Side chains at the interface of a minibinder and a Spirosoma dehydratase

A histidine, set between a glycine and a phenylalanine on a loop, is the most distinctive residue of this site on 3-hydroxyacyl-ACP dehydratase from Spirosoma. The target sequence may be one domain of the enzyme, and the binder is a 63-residue minibinder. All structures and outcomes here are computed, and none comes from an experiment.

Target: MQPFLHQTGFYTIRTCTGDRQQLRATICFNRDHTIYAGHFPDRPITPGVCLYQLVKEIGMLGWQLPLRLLRAGSMKFLRLVPPTDPDIIVSLRADWTDETTVSVAATVQSGEHVAGKFQVVFSTLSYS

Starting binder: QKFFYSDFFSSYLDNPDFIKMVLEVLSEEKRKIFIELVRKYKESGGKISKEDFKILSSLLNNQ

Backbone model:
């Protein structure tokens, strides 16, 4: 799957640094993106599923690899994130169990608060 | 009658990548609920009732 949130301008990446073992990115959400008109018209809030997809896309873009979810150990949505929050920090720590399977511990932070916390296993194999 | 949210979600509920993203996150029970909401949305010509919008919003936040 392509990083479609990035491709549709849902967020922009200000920085993305790291290596195969870890990534750290700063991003900004696009408050004018059409998803916020629907979620919610009077009070735009980033959907929780989009926080997970953001983590996955930062992994795909930063490692330049496809990622397909094999298992979710946990996905926790701890705080609402308006699109106007300043630079959002996405952090991934990777544990490669083999060349094509990676266990990822990730956080999405808004300021000093963790908004999303994920423990998931991805495959880097593409079946397209 | 006056507050249908369909106009705000049409580009996403008709988008296969968005649907796939939501289904990947949801449990099997919640996937069935989401699929039914998408069917209702398409059958209504792109409309979501206020009640169904609340359910959709909960699902998008994995609740």
């Amino acid at each position: 799957m392509q990083p479609f949130l990035h491709q549709t301008g849902f967020y922009t990446i200000r920085t993305c640094t790291g290596d195969r073992q870890q990534l750290r990115a700063t991003i900004c959400f696009n408050r004018d993106h059409t998803i916020y008109a629907g979620h919610f018209p009077d009070r735009p809030i980033t959907p929780g599923v989009c926080l997970y997809q953001l983590v996955k896309e930062i992994g795909m873009l930063g490692w330049q690899l496809p990622l397909r979810l094999l298992r979710a150990g946990s996905m926790k949505f701890l705080r609402l994130v308006p699109p106007t929050d300043p630079d959002i920090i996405v952090s991934l720590r990777a544990d490669w169990t083999d060349e094509t399977t990676v266990s990822v511990a990730a956080t999405v932070q808004s300021g000093e608060h963790v908004a999303g916390k994920f423990q998931v296993v991805f495959s880097t194999l593409s079946y397209s | 009658q006056k507050f249908f949210y369909s106009d705000f979600f049409s580009s996403y509920l008709d988008n296969p990548d968005f649907i796939k993203m939501v289904l990947e996150v949801l449990s099997e029970e919640k996937r069935k609920i989401f699929i039914e909401l998408v069917r209702k949305y398409k059958e209504s010509g792109g409309k979501i009732s206020k009640e169904d919008f609340k359910i959709l919003s909960s699902l998008l936040n994995n609740q």

That histidine is the target's His39. At the start, the binder's helix 3 meets it and its neighbour Phe40, helix 1 lies across target Phe4, Val49 and Tyr52, and an aromatic loop covers target residues from His33 to Pro41. Each round applies swaps to the incumbent, the best binder so far.

Y12G with F18H is predicted to leave a much poorer binder. No reliable pose emerges. Binder Tyr12, in the loop, had hydrogen-bonded to target His33 and rested on Thr34 and Ile35, while binder Phe18, in helix 1, grazed target Phe4. Two hydrophobic rings go together, so their effects cannot be separated.

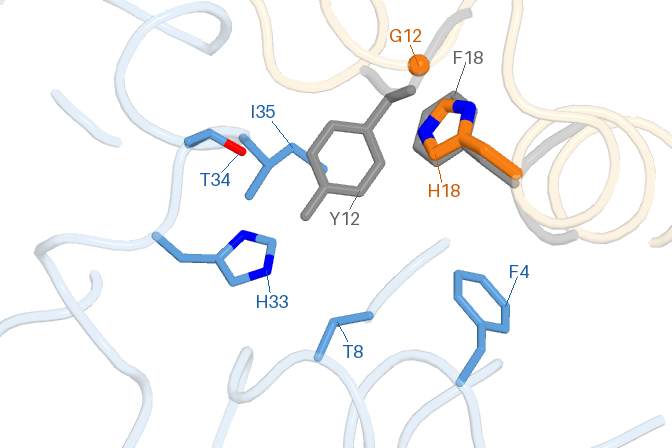
Y12G and F18H overlaid on the incumbent's pose near target Phe4, His33 and Ile35, with old side chains gray, new ones orange and target residues blue. Throughout, dashed lines are the polar contacts of just the one model drawn; the discussion ignores those that don't recur across predictions.

Carrying Y12G alone, the binder is expected to bind worse than the incumbent. Glycine keeps none of the tyrosine's contacts, and binder Glu24 parts from target Tyr52. Binder Ser11 reaches target Thr34, but apparently cannot replace a ring that both packs and hydrogen-bonds.

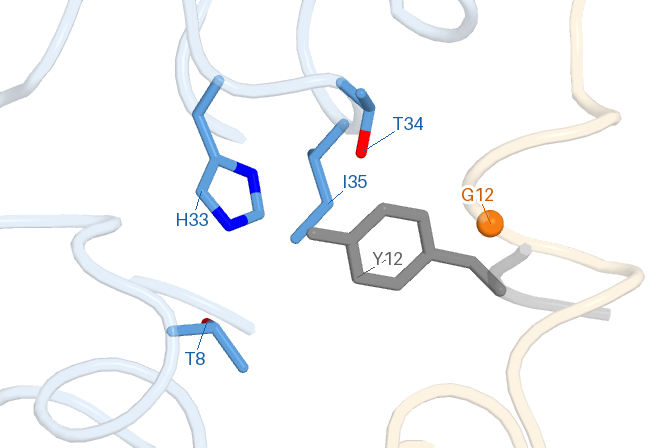
Y12G beside target His33, Thr34 and Ile35.

In the variant with D17N, F18Q and F53Y, predicted recognition of the target is poorer. In helix 1, Asn17 still meets target Phe4, and Gln18 lies against target Ile35. In helix 3, Tyr53 stays on target Phe40 and adds a hydrogen bond to the Gly38 backbone. Binder Tyr12 and Asn62 lose target Thr34 and Phe77 respectively, and no single swap can be blamed.

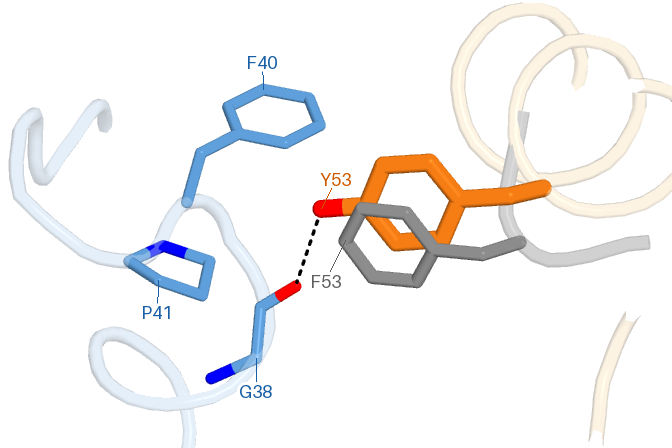
F53Y beside target Gly38, Phe40 and Pro41.

Upon F9M and E24R, the modelled complex forms far less readily. The binder has no dependable placement. Its loop residue Phe9 had covered target Gly38, while Glu24, in helix 1, had formed a salt bridge with target Lys56 and hydrogen bonds to Tyr52 and the Leu69 backbone. Arginine would plausibly repel the lysine, though the methionine may also contribute.

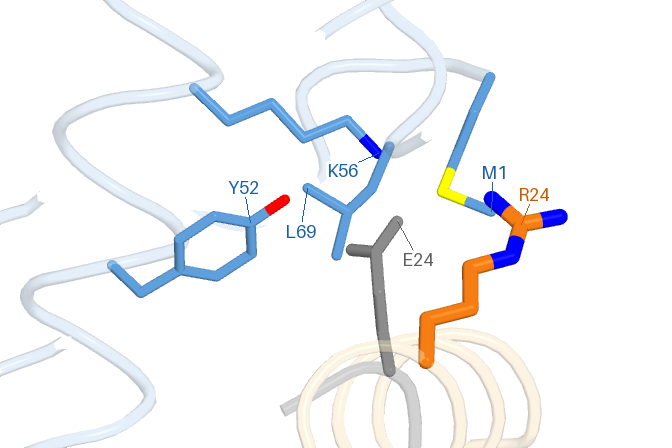
E24R beside target Tyr52, Lys56 and Leu69.

Against the incumbent, D17F is predicted to make a better binder. Both side chains lie on target Phe4, but a ring probably suits that nonpolar partner better than a carboxylate, which is costly to strip of water. Packing on target Thr34, Tyr52 and Phe77 thins elsewhere, yet Phe17 is carried forward.

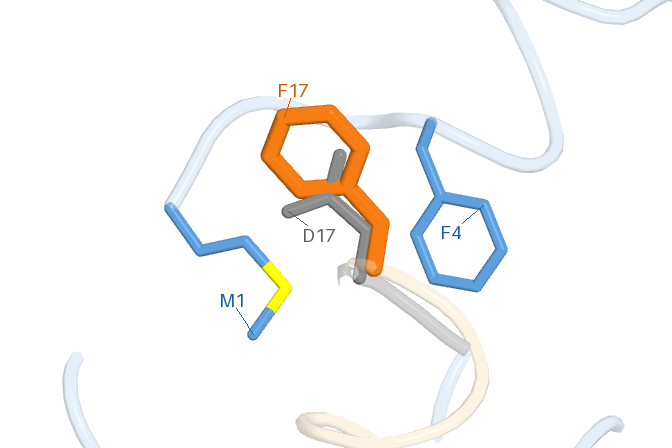
D17F beside target Met1 and Phe4.

With F18H alone, the binder is expected to bind far worse. Its Phe18 had by now settled against target Phe4 and Ile35, and histidine yields no credible pose. A smaller, polar ring seems ill suited to these hydrophobic neighbours, and this swap could account for much of the first round's loss.

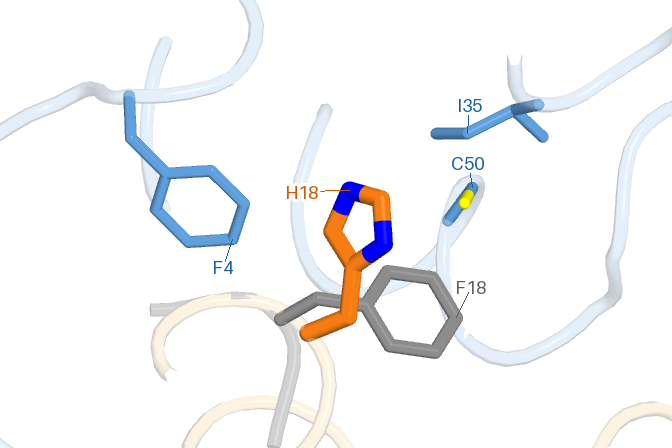
F18H beside target Phe4, Ile35 and Cys50.

With F8M, F18L and M21V, computed recognition is much poorer. The binder shifts, its loop position 8 moving from target Ala37 to Phe40, and position 18 from target Phe4 and Ile35 to Pro47. Val21, in helix 1, keeps the methionine's partners, target Phe4, Val49 and Gln53. All three replacements are nonpolar, which suggests that shape matters too.

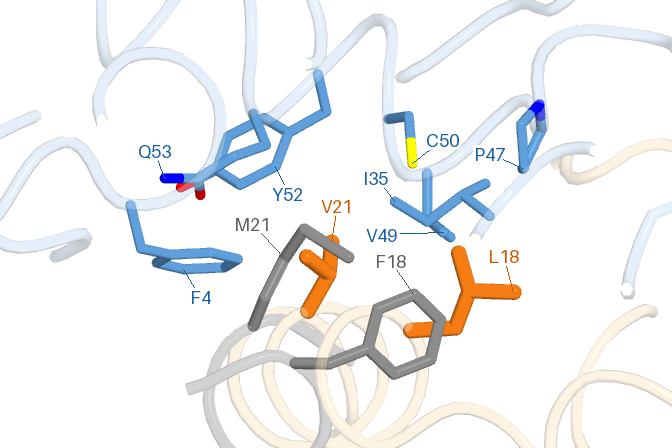
M21V and F18L among target Phe4, Ile35, Pro47, Val49 and Gln53.

Upon D7Y, the complex is predicted to form less readily. Neither side chain at this loop position holds a steady contact. Binder Asn15 gains target Phe4, while binder Met21 loses both it and Val49, so the effect appears indirect.

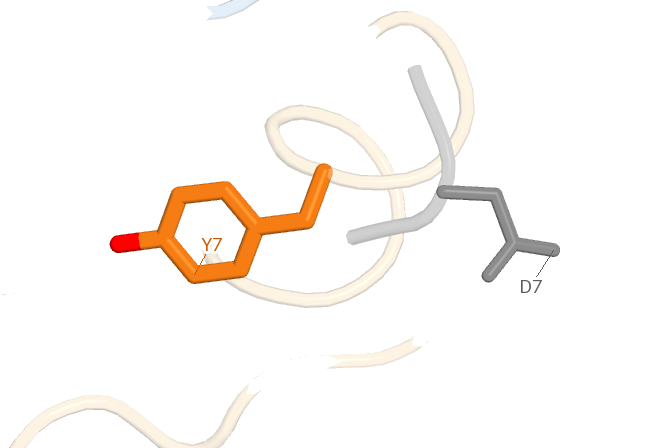
D7Y with the old binder overlaid on the new pose, and no target residue near enough to draw.

Together, F4L, N15L and N62L are predicted to give a better binder. All three lie in loops. Leu4, like the binder's earlier phenylalanine, makes no lasting contact, but Leu15 newly meets target Thr34, and Leu62 rests on target Val49 and Phe77, where asparagine only brushed the latter. Binder Phe17 gains target Thr8, Met21 trades target Phe4 for Leu5, and Glu24 loses its hydrogen bond to target Tyr52. Added nonpolar coverage is a likely reason, though credit is shared, and all three swaps are kept.

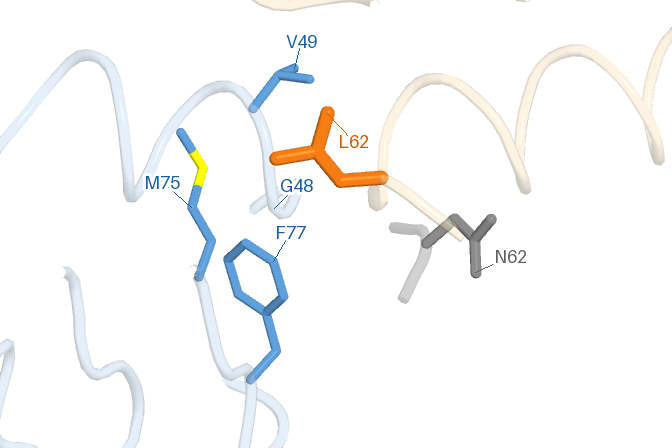
N62L beside target Gly48, Val49, Met75 and Phe77.

Carrying D7Y, this new incumbent is expected to bind worse. Tyrosine only skims target Pro41, while binder Met21 loses target Cys50 and binder Val25 loses target Val49. Helix 1 again loosens, for reasons the local contacts do not reveal.

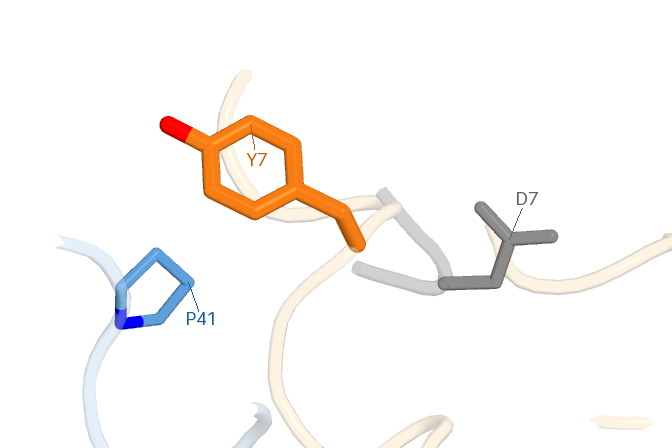
D7Y near target Pro41, with the old binder overlaid on the new pose.

In the variant with F8Y, N61S and L62F, modelled recognition is far poorer. Binder Tyr8 gives up a faint contact with target Ala37, while Phe62 extends leucine's coverage to target Gly48 and Met75. At the end of helix 3, Ser61 barely reaches target Phe77 and lacks asparagine's hydrogen bonds to target His39 and the Gly48 backbone. Serine is probably too short to bridge them, although its effect is not isolated.

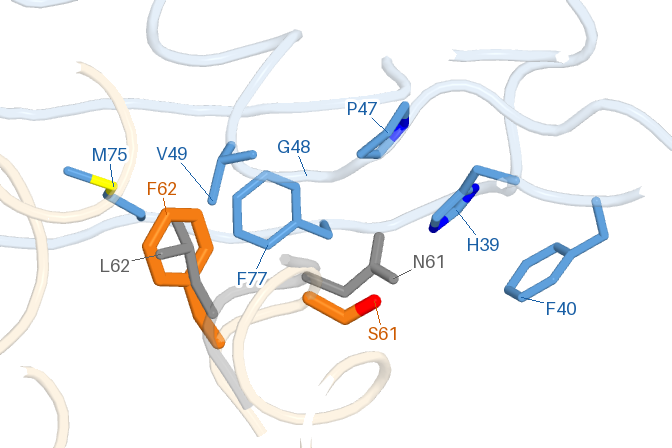
L62F and N61S among target His39, Gly48, Val49, Met75 and Phe77.

Upon L59Q, the computed complex forms much less readily. No convincing pose remains, although binder Leu59, in helix 3, only grazed target Val49. So faint a contact does not explain the loss, and the leucine may instead support the binder's own fold.

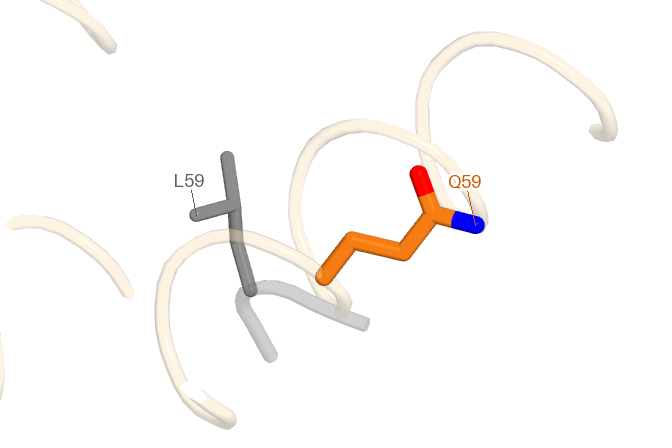
L59Q overlaid on the incumbent's pose, with no target residue near enough to draw.

The combination of F9M, F17D and S57D is predicted to leave a far poorer binder. Its position becomes uncertain. Aspartates replace binder Phe17, which lay on target Phe4 and Thr8, and helix 3's Ser57, which lay on target Phe40. Charge against these rings is a plausible cost, but losing binder Phe9, lightly touching target Gly38, may matter too.

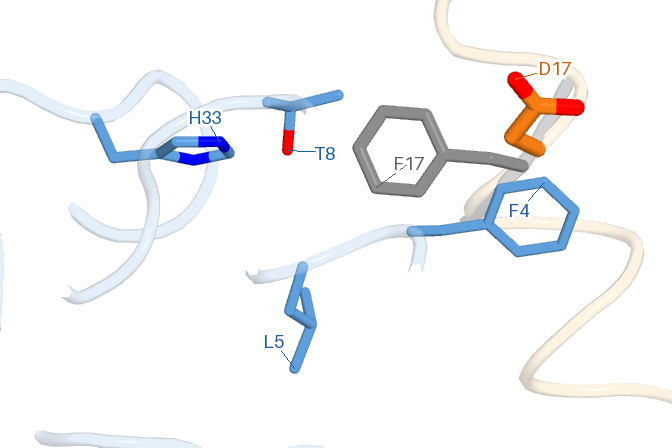
F17D overlaid on the incumbent's pose, near target Phe4, Leu5, Thr8 and His33.

With F17N, V25L and L62Y, the binder is expected to bind worse. Asn17 keeps target Phe4 but loses Thr8. Leu25, in helix 1, retains valine's partners, target Val49, Tyr52 and Met75, and Tyr62 adds target Met75 to leucine's contacts. The result fits a preference for a nonpolar ring at 17, without isolating it.

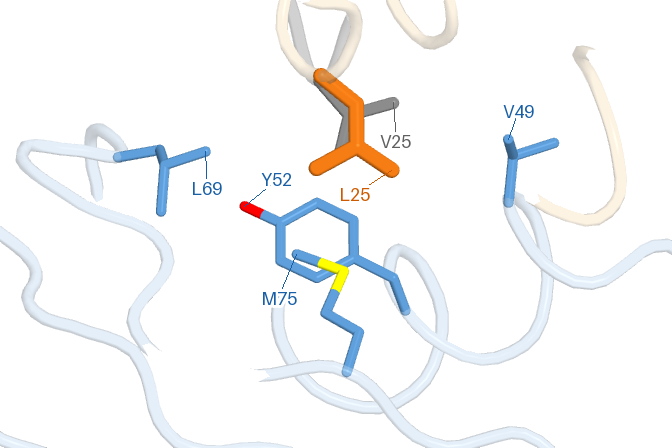
V25L beside target Val49, Tyr52, Leu69 and Met75.

In the variant with F53Y and S57T, predicted recognition is better. Both helix 3 positions stay on target Phe40, and the tyrosine again hydrogen-bonds to the target's Gly38 backbone. That bond and threonine's extra methyl may outweigh the contacts lost between binder Met21 and target Cys50, and binder Leu60 and target His39. Both swaps are kept, though neither earns sole credit, and Tyr53 earlier accompanied a loss.

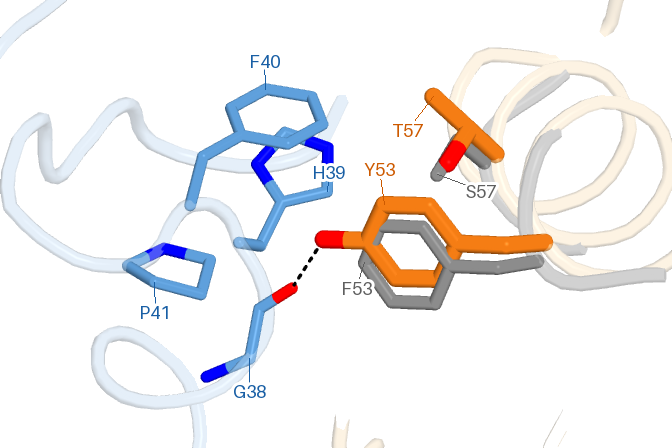
F53Y and S57T beside target Gly38, His39, Phe40 and Pro41.

Upon F9L, M21Q and L62Y, the modelled complex forms far less readily. No trustworthy pose is found. Binder Phe9 had skimmed target Gly38, Met21 had lain on target Leu5, Val49 and Gln53, and Leu62 on target Val49 and Phe77. Tyr62 previously allowed a pose, so suspicion falls on the polar glutamine in a largely hydrophobic patch, or on the missing Phe9.

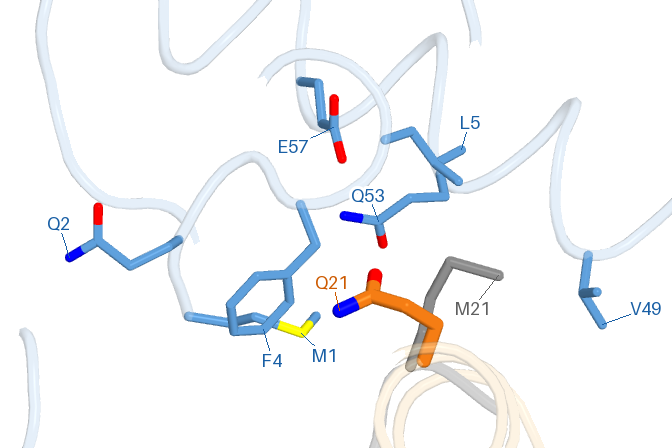
M21Q overlaid on the incumbent's pose, near target Phe4, Leu5, Val49 and Gln53.

The best design therefore carries F4L, N15L, D17F, F53Y, S57T and N62L. It is predicted to bind far better than the starting binder, and its interface is modelled with confidence.

Final binder: QKFLYSDFFSSYLDLPFFIKMVLEVLSEEKRKIFIELVRKYKESGGKISKEDYKILTSLLNLQ

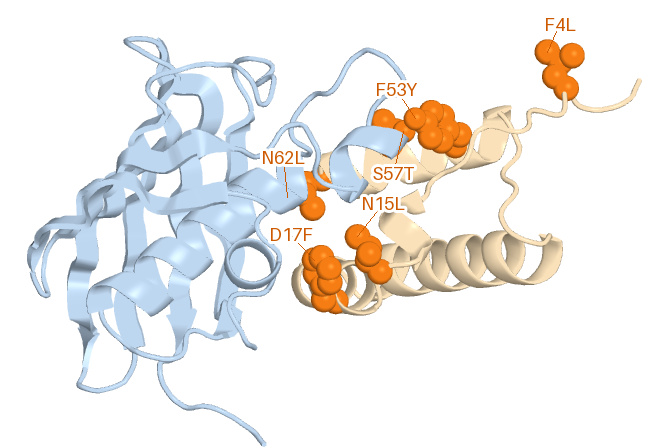
The final complex, with the target pale blue, the binder pale orange and side chains that differ from the start as orange spheres.

Against this target, the predictions favor aromatic rings at binder positions 12, 17 and 18, covering target Ile35 and Phe4, each preference supported by a single swap. With less certainty, they favor Met21 and Leu62 around target Val49, Leu15 on target Thr34, and Tyr53 with Thr57 on target Phe40. The polar anchors worth keeping are binder Glu24 opposite target Lys56, Asn61 bridging target His39 and Gly48, and the backbone of Leu60, bonded to target Gly48 and Val49.

The predictions disfavor glycine at binder position 12, histidine at 18, glutamine at 59 and tyrosine at 7. Combined swaps also caution against a positive charge at 24, polar side chains at 17 or 21, and replacing Phe9 or Asn61.